Designing a minibinder for a Synechococcales acylphosphatase

The surface that the binder covers on this acylphosphatase from Synechococcales consists mostly of loops, several of them containing glycine, along with part of a helix and a few strand residues.

The target sequence is: MAKRLERDGQPNRSLRIPAERWRFRIRGLVQGVGYRAGCCRRAQELGLAGWVRNCSDGSVEVQAEGDEQRLTELRVWCEGGPPGARVDSVDGSRVATTGADWFEIRPNHFQGGALTR

The starting design, a 76-residue minibinder, is: MTPDQLATYVNDARANRRFARLVEAGEAEASREDIEWARRQLAAFEELLAGSRELREEYADVLEDYRSGRRRLEAQ

A model of the two together, with the target as the first chain:
């Protein structure tokens, strides 16, 4: 049972130094090409937390949280994407941190979503 | 076609089915754009499989998830 603090390298992150959380919106030929799987793998390699999802407007949205240098490396990956992708733009902004401690693929985001009936 | 592409279609079919069930239950609403997107995803997956009867048979459940989800959204 040696998977507690070392299973994903989180104890070695600079979590005690203020982390940042960045949001990206990626447009282009970016759905159906393995983008989310590739993004998730890259973020996990970098020790970043957050998520990636498809949106019903055809874009991919990422939120990632962690060290600024690692976030920059993730953005660089996002600008190229996996083989078969054509990335037309990556729009980024900073958002409030949430304290997330893993990276996952989230369910698709629909424009309608949950609403009062 | 890569394993990453197939995995994303499988995951998307499940997510779309979940959303469609929420809409059917009155717990969410689908916009016109959401319905059109569901149609495009089904068409793209059908096209991805177009050259292989074996793959269409192997992924038949995933195809049905897409078709069922699209039908549920259209029927609201």

All structures and outcomes here come from computational predictions assessed at the interface, and none is measured.

Claim: the F19I variant is predicted to bind better than the starting design. Agree or disagree?

Prediction: Disagree; it is expected to bind worse. The mutation trades an aromatic ring in the binder's first helix for a smaller, branched side chain. Neither design can be placed reliably on the target, so contacts cannot explain the drop.

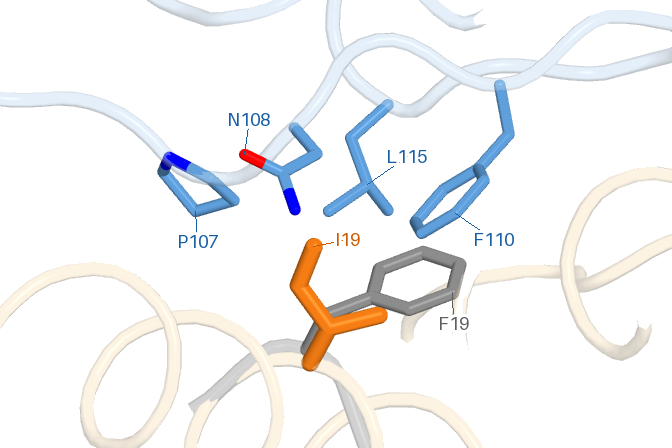
F19I is shown near target Pro107, Asn108, Phe110 and Leu115, with the earlier binder overlaid on the variant's pose, the old side chain gray, the new one orange and target residues blue. Throughout, dashed lines are the polar contacts of just the one model drawn; some don't hold up in repeat predictions, and the text doesn't count them.

Do D12E and D34H together make the modelled binder stick better?

Prediction: No, they make computed binding worse. An acid in the first helix grows longer, and one in the second helix becomes histidine. The binding position stays uncertain, and the two effects cannot be separated.

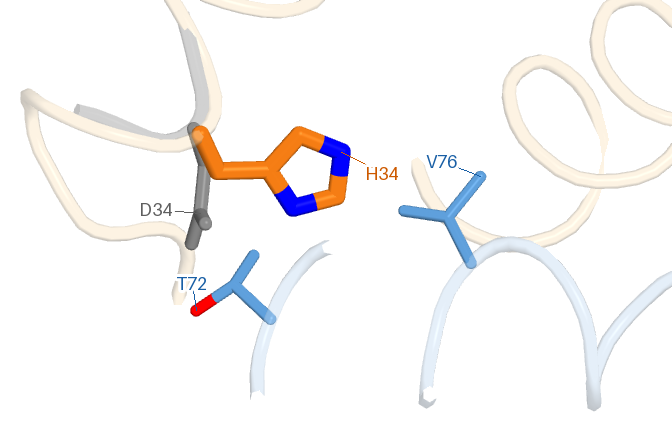
D34H is shown near target Thr72 and Val76, with the earlier binder overlaid on the variant's pose.

Is the W37T variant a weaker or stronger predicted partner for the target?

Prediction: Weaker, it appears. Threonine offers far less packing surface than the tryptophan it replaces in the second helix, though without a dependable pose no particular contact can be blamed.

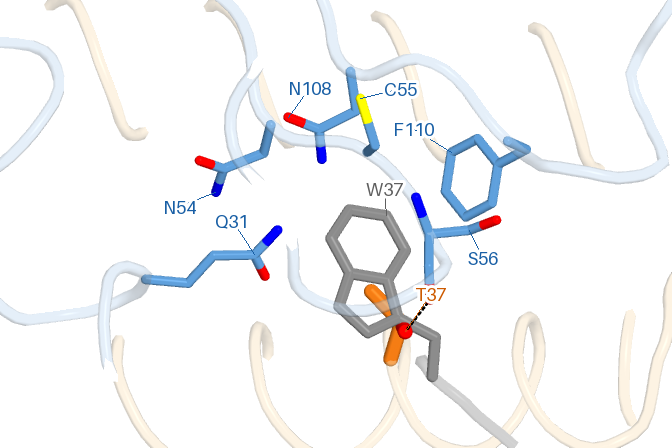
W37T is shown with target Gln31, Asn54, Cys55, Ser56, Asn108 and Phe110.

Claim: F19L improves on the starting design's predicted binding. Agree or disagree?

Prediction: Disagree; it is modelled to bind worse. Leucine suits a helix better than isoleucine does, yet both fall short of phenylalanine. The ring may matter, but the placement is too uncertain to show why.

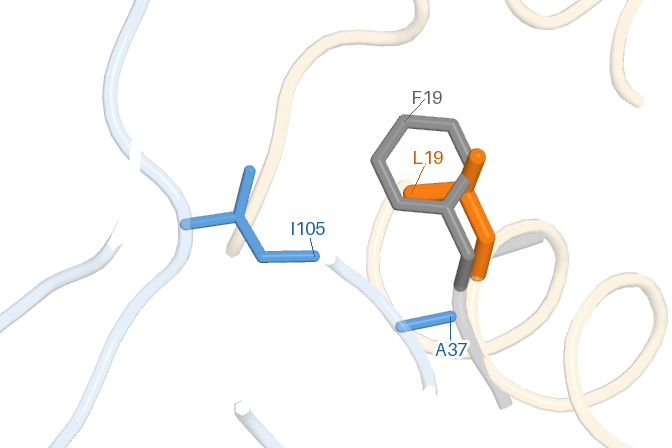
F19L is shown near target Ala37 and Ile105, with the earlier binder overlaid on the variant's pose.

Does D34R help the binder hold the target in the model?

Prediction: No, it makes expected binding worse. Reversing this charge in the second helix leaves the binder without a settled position, so there are no contacts to interpret. The starting design remains the best design so far.

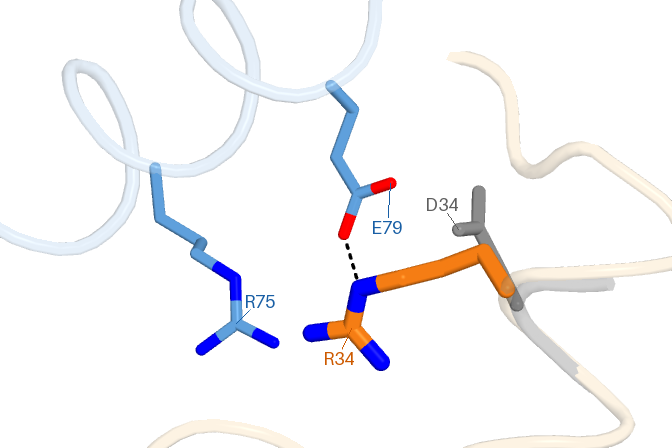
D34R is shown near target Arg75 and Glu79, with the earlier binder overlaid on the variant's pose.

Is the T8D variant computed to be a weaker or stronger partner?

Prediction: Far stronger, it appears. The binder now takes a well-defined position. Its new Asp8, in the first helix, hydrogen bonds to the backbone of target Gly34 and Tyr35 and rests against Gly34. It also forms a salt bridge with target Arg36, to which its own backbone hydrogen bonds.

Here a target loop runs into the start of a helix, an arrangement that typically exposes backbone NH groups and welcomes a negative charge. A carboxylate probably satisfies both those groups and the arginine as neutral threonine cannot. T8D is carried forward.

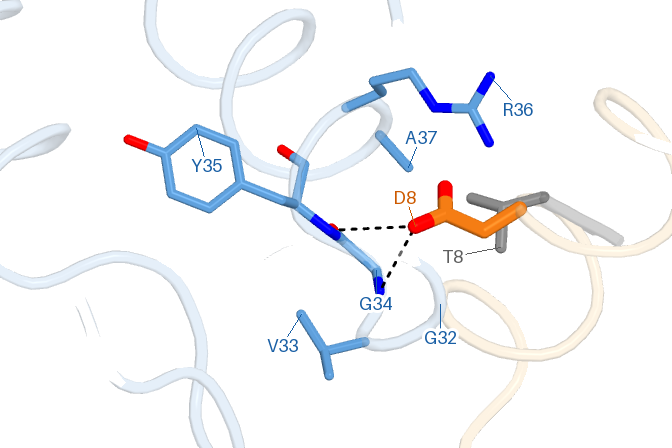
T8D is shown with the target stretch from Gly32 to Ala37.

Claim: adding D34Q gives a better predicted binder than the best design so far. Agree or disagree?

Prediction: Disagree; it is expected to bind far worse. Binder Asp34 hydrogen bonds to target Ser56 and to the backbone of Gln111 and Gly112, while lying against Phe110 and Gln111. With glutamine, the pose becomes unreliable. The longer, neutral amide probably cannot reproduce that compact network.

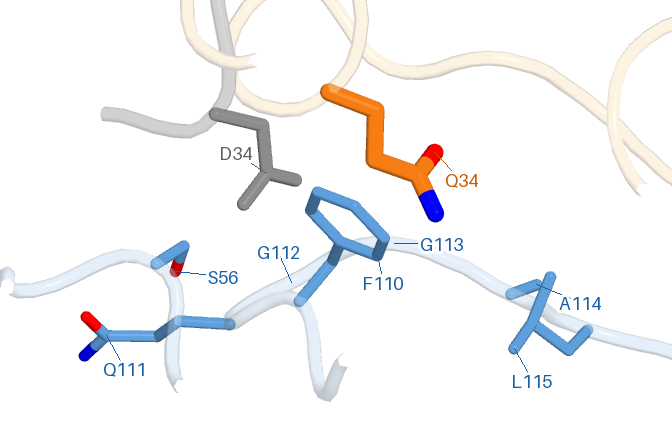
D34Q is shown with target Ser56 and the loop from Phe110 to Leu115.

Would D12E with W37N make the modelled binder stick better?

Prediction: No, computed binding is far worse. Binder Asp12 forms a salt bridge with target Arg36 and hydrogen bonds to Asn54 and Asn108. Binder Trp37 hydrogen bonds to target Gln31 and lies across it and Asn54, Cys55, Ser56, Asn108 and Phe110. The variant has no clear placement. Glutamate may overreach, and asparagine cannot cover the area of an indole ring, but either mutation could be responsible.

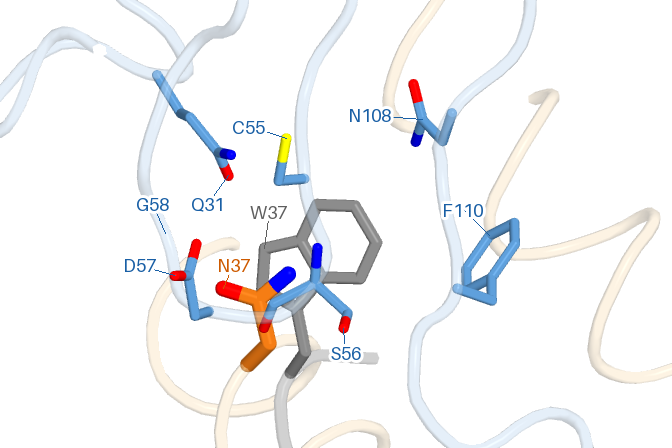
W37N is shown with target Gln31, Cys55 to Gly58, Asn108 and Phe110.

Is the binder a weaker or stronger predicted partner with only D34H added?

Prediction: Much weaker, it appears. The defined pose is lost, along with the bonds from binder Asp34 to target Ser56, Gln111 and Gly112. A bulkier, mostly neutral ring seems a poor substitute for a small acid against this loop.

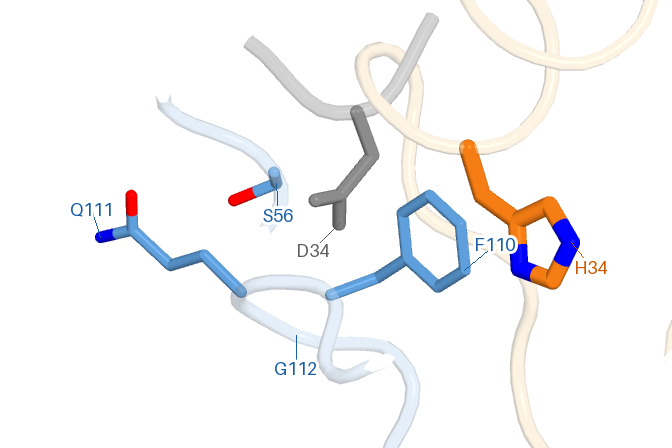
D34H is shown with target Ser56, Phe110, Gln111 and Gly112.

Claim: the E33Y variant beats the best design so far in predicted binding. Agree or disagree?

Prediction: Disagree; it is modelled to bind far worse. Binder Glu33, in the second helix, touches target Asp57 and Gln111, whereas tyrosine keeps only the Gln111 contact. A rigid ring may fit less well between these loops, but that small change does not fully explain so large a drop.

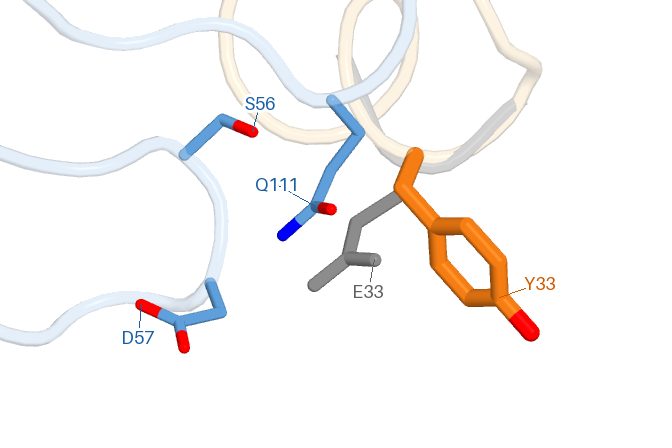
E33Y is shown with target Ser56, Asp57 and Gln111.

Does D8I improve the binder's computed grip?

Prediction: No, it makes expected binding far worse. Isoleucine's side chain can neither accept hydrogen bonds from the backbone of target Gly34 and Tyr35 nor pair with Arg36, and the binder no longer settles in a definite place. The site appears to need polar chemistry that hydrophobic bulk cannot supply.

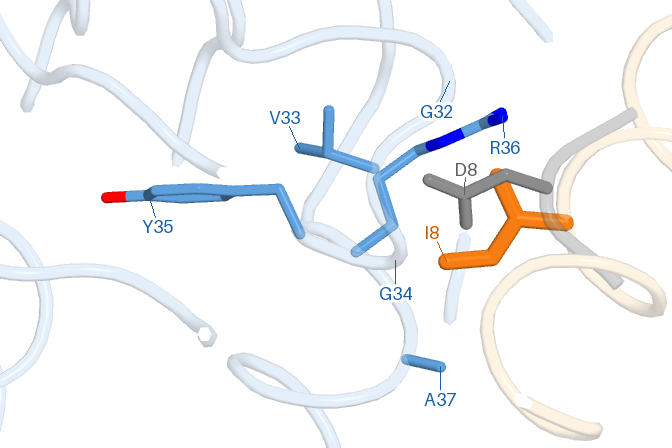
D8I is shown with target Gly32 to Ala37, with the variant overlaid on the earlier design's pose.

Is the N11Q variant a weaker or stronger partner in the model?

Prediction: Stronger, it appears. Binder residue 11, in the first helix, only grazes target Arg36 and Ile105, whether it is asparagine or the longer glutamine. The differences lie elsewhere. Binder Asp8 gains hydrogen bonds to the backbone of target Gly32 and Val33 and now rests against Gly32, while binder Asp4 loses contact with target Gly34. The mutation may act indirectly, letting Asp8 sit more snugly in the loop. N11Q is kept alongside T8D.

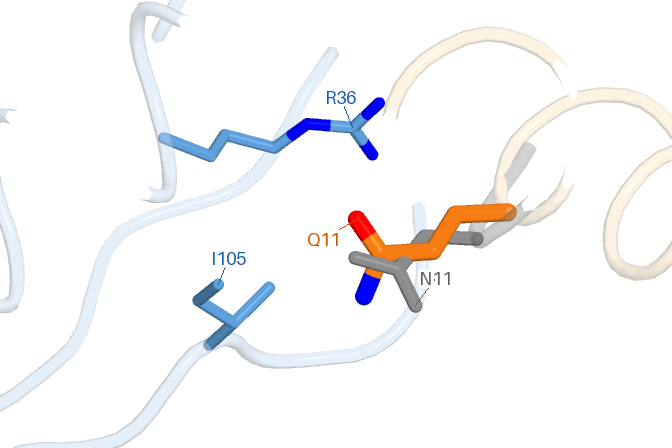
N11Q is shown with target Arg36 and Ile105.

Claim: Q5F with D34A is predicted to outdo the best design so far. Agree or disagree?

Prediction: Disagree; computed binding is far worse. Binder Gln5, in the first helix, hydrogen bonds to the backbone of target Gly32, and binder Asp34 bonds to target Ser56, Gln111 and Gly112. Neither new side chain can make such bonds, and the pose becomes uncertain. Earlier variants make D34A a plausible cause, but the share due to Q5F is unknown.

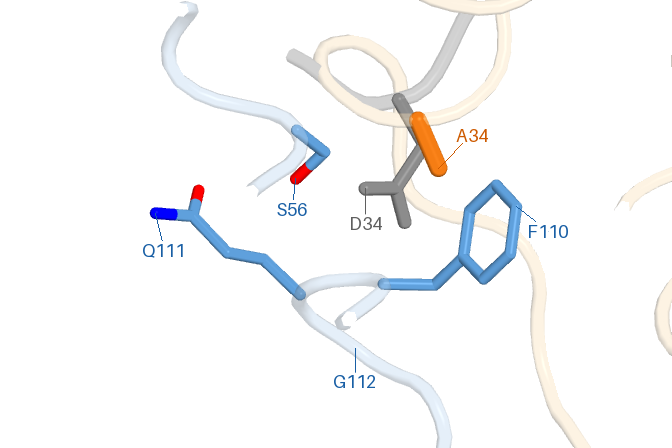
D34A is shown with target Ser56, Phe110, Gln111 and Gly112.

Can D8Q make the modelled binder stick better?

Prediction: No, expected binding is far worse. Binder Gln8 still touches target Gly34 and Arg36 and hydrogen bonds to the arginine. However, the salt bridge is gone, as are the bonds to the backbone of target Gly32, Val33 and Gly34. Since threonine and isoleucine also fare poorly, aspartate's charge and short reach probably matter more than polarity alone.

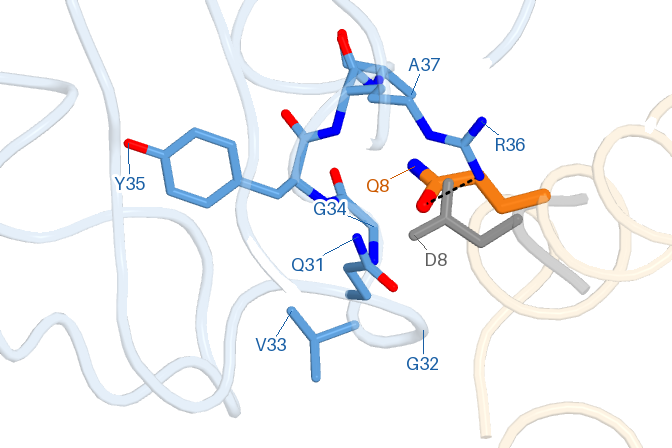
D8Q is shown with the target stretch from Gln31 to Ala37.

With Gln11 now in the binder, does D34H give a weaker or stronger predicted partner?

Prediction: Far weaker, it appears. Histidine again removes the carboxylate that links target Ser56 with the backbone of Gln111 and Gly112, and no trustworthy pose remains. The gain in the first helix does not seem to compensate for losing this anchor in the second.

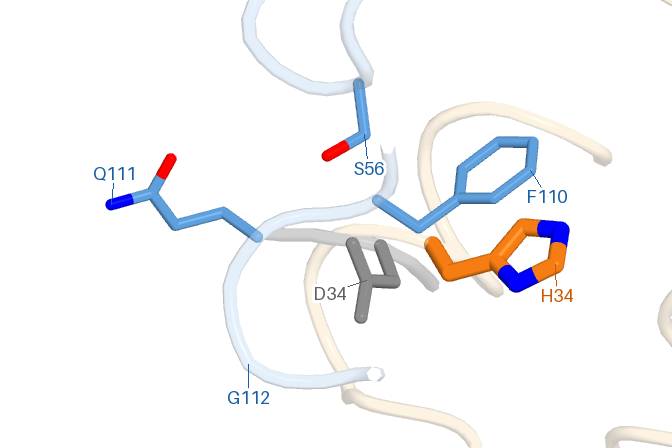
D34H is shown beside target Ser56 and Phe110 to Gly112.

Claim: the variant with S31H and W37Y is computed to bind better than the best design so far. Agree or disagree?

Prediction: Disagree; it is expected to bind far worse. In the binder's loop, His31 presses against target Gln111 and Gly112, which serine only brushes. Binder Tyr37 keeps tryptophan's contacts with target Ser56 and Phe110 but hydrogen bonds to Asn54 instead of Gln31. Elsewhere, binder Asn16 gains contact with target Phe110, and binder Glu33 bonds to the backbone of target Asp57.

Meanwhile, binder Asp8 loses its hold on target Gly32 and Val33. The binder may shift so that the new contacts come at the cost of more valuable ones, although neither mutation can be singled out.

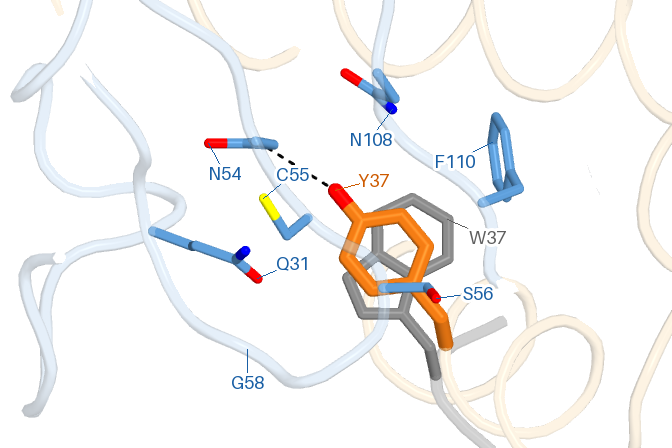
W37Y is shown with target Gln31, Asn54 to Ser56, Gly58, Asn108 and Phe110.

Do N16L and E27I together help the binder stick in the model?

Prediction: Yes, they improve computed binding. Binder Leu16, in the first helix, only skims target Phe110, as asparagine does. Binder Ile27, in the loop, keeps the same backbone-to-backbone hydrogen bond with target Leu115, and binder Ser31 now sits against target Gln111. Both new side chains are more hydrophobic, which may suit their neighbours, but the contacts explain little and do not show which mutation helps. Both are carried forward.

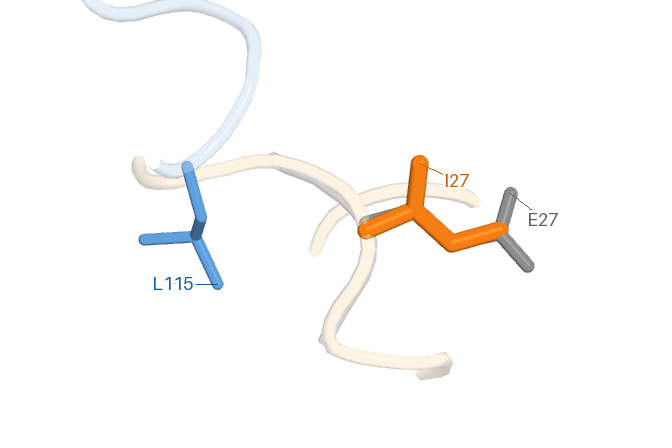
E27I is shown with target Leu115.

The best design overall combines T8D, N11Q, N16L and E27I, and is predicted to bind far better than the starting design, with a confidently modelled interface.

Its sequence is: MTPDQLADYVQDARALRRFARLVEAGIAEASREDIEWARRQLAAFEELLAGSRELREEYADVLEDYRSGRRRLEAQ

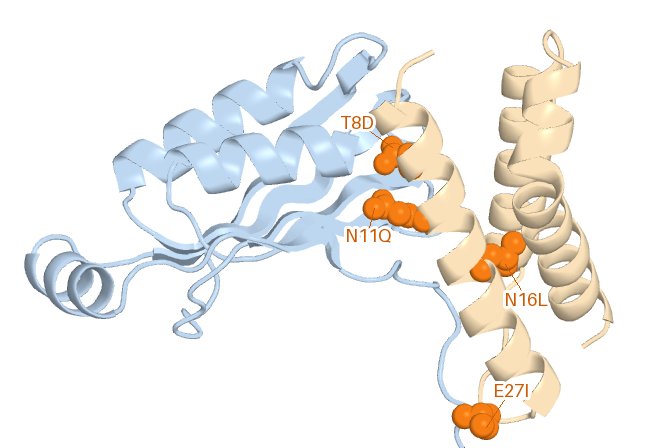
The whole final complex is shown with the target pale blue, the binder pale orange and the side chains that differ from the start as orange spheres.

What does this target want from a binder? The predictions favor a short acidic side chain on each of the two contacting helices, facing target backbone. Binder Asp8 engages the stretch from Gly32 to Tyr35 and pairs with Arg36, while binder Asp34 joins target Ser56 to Gln111 and Gly112. Binder Asp4 and Asp12 add salt bridges to target Arg41 and Arg36 respectively, and binder Gln5 bonds to target Gly32, though no variant isolates their contributions.

The predictions also favor keeping the binder's aromatic Phe19 and Trp37, which both meet target Phe110, and its Glu33 beside target Asp57 and Gln111. Binder loop residues 27 and 29 pair through their backbones with target Leu115 and Gly113. At the margins, glutamine at binder position 11 is preferred, as are leucine at 16 and isoleucine at 27 taken together. The changes to avoid, by these predictions, are removing the acid at position 8 or 34, shrinking the aromatic side chain at 19 or 37, and placing tyrosine at 33.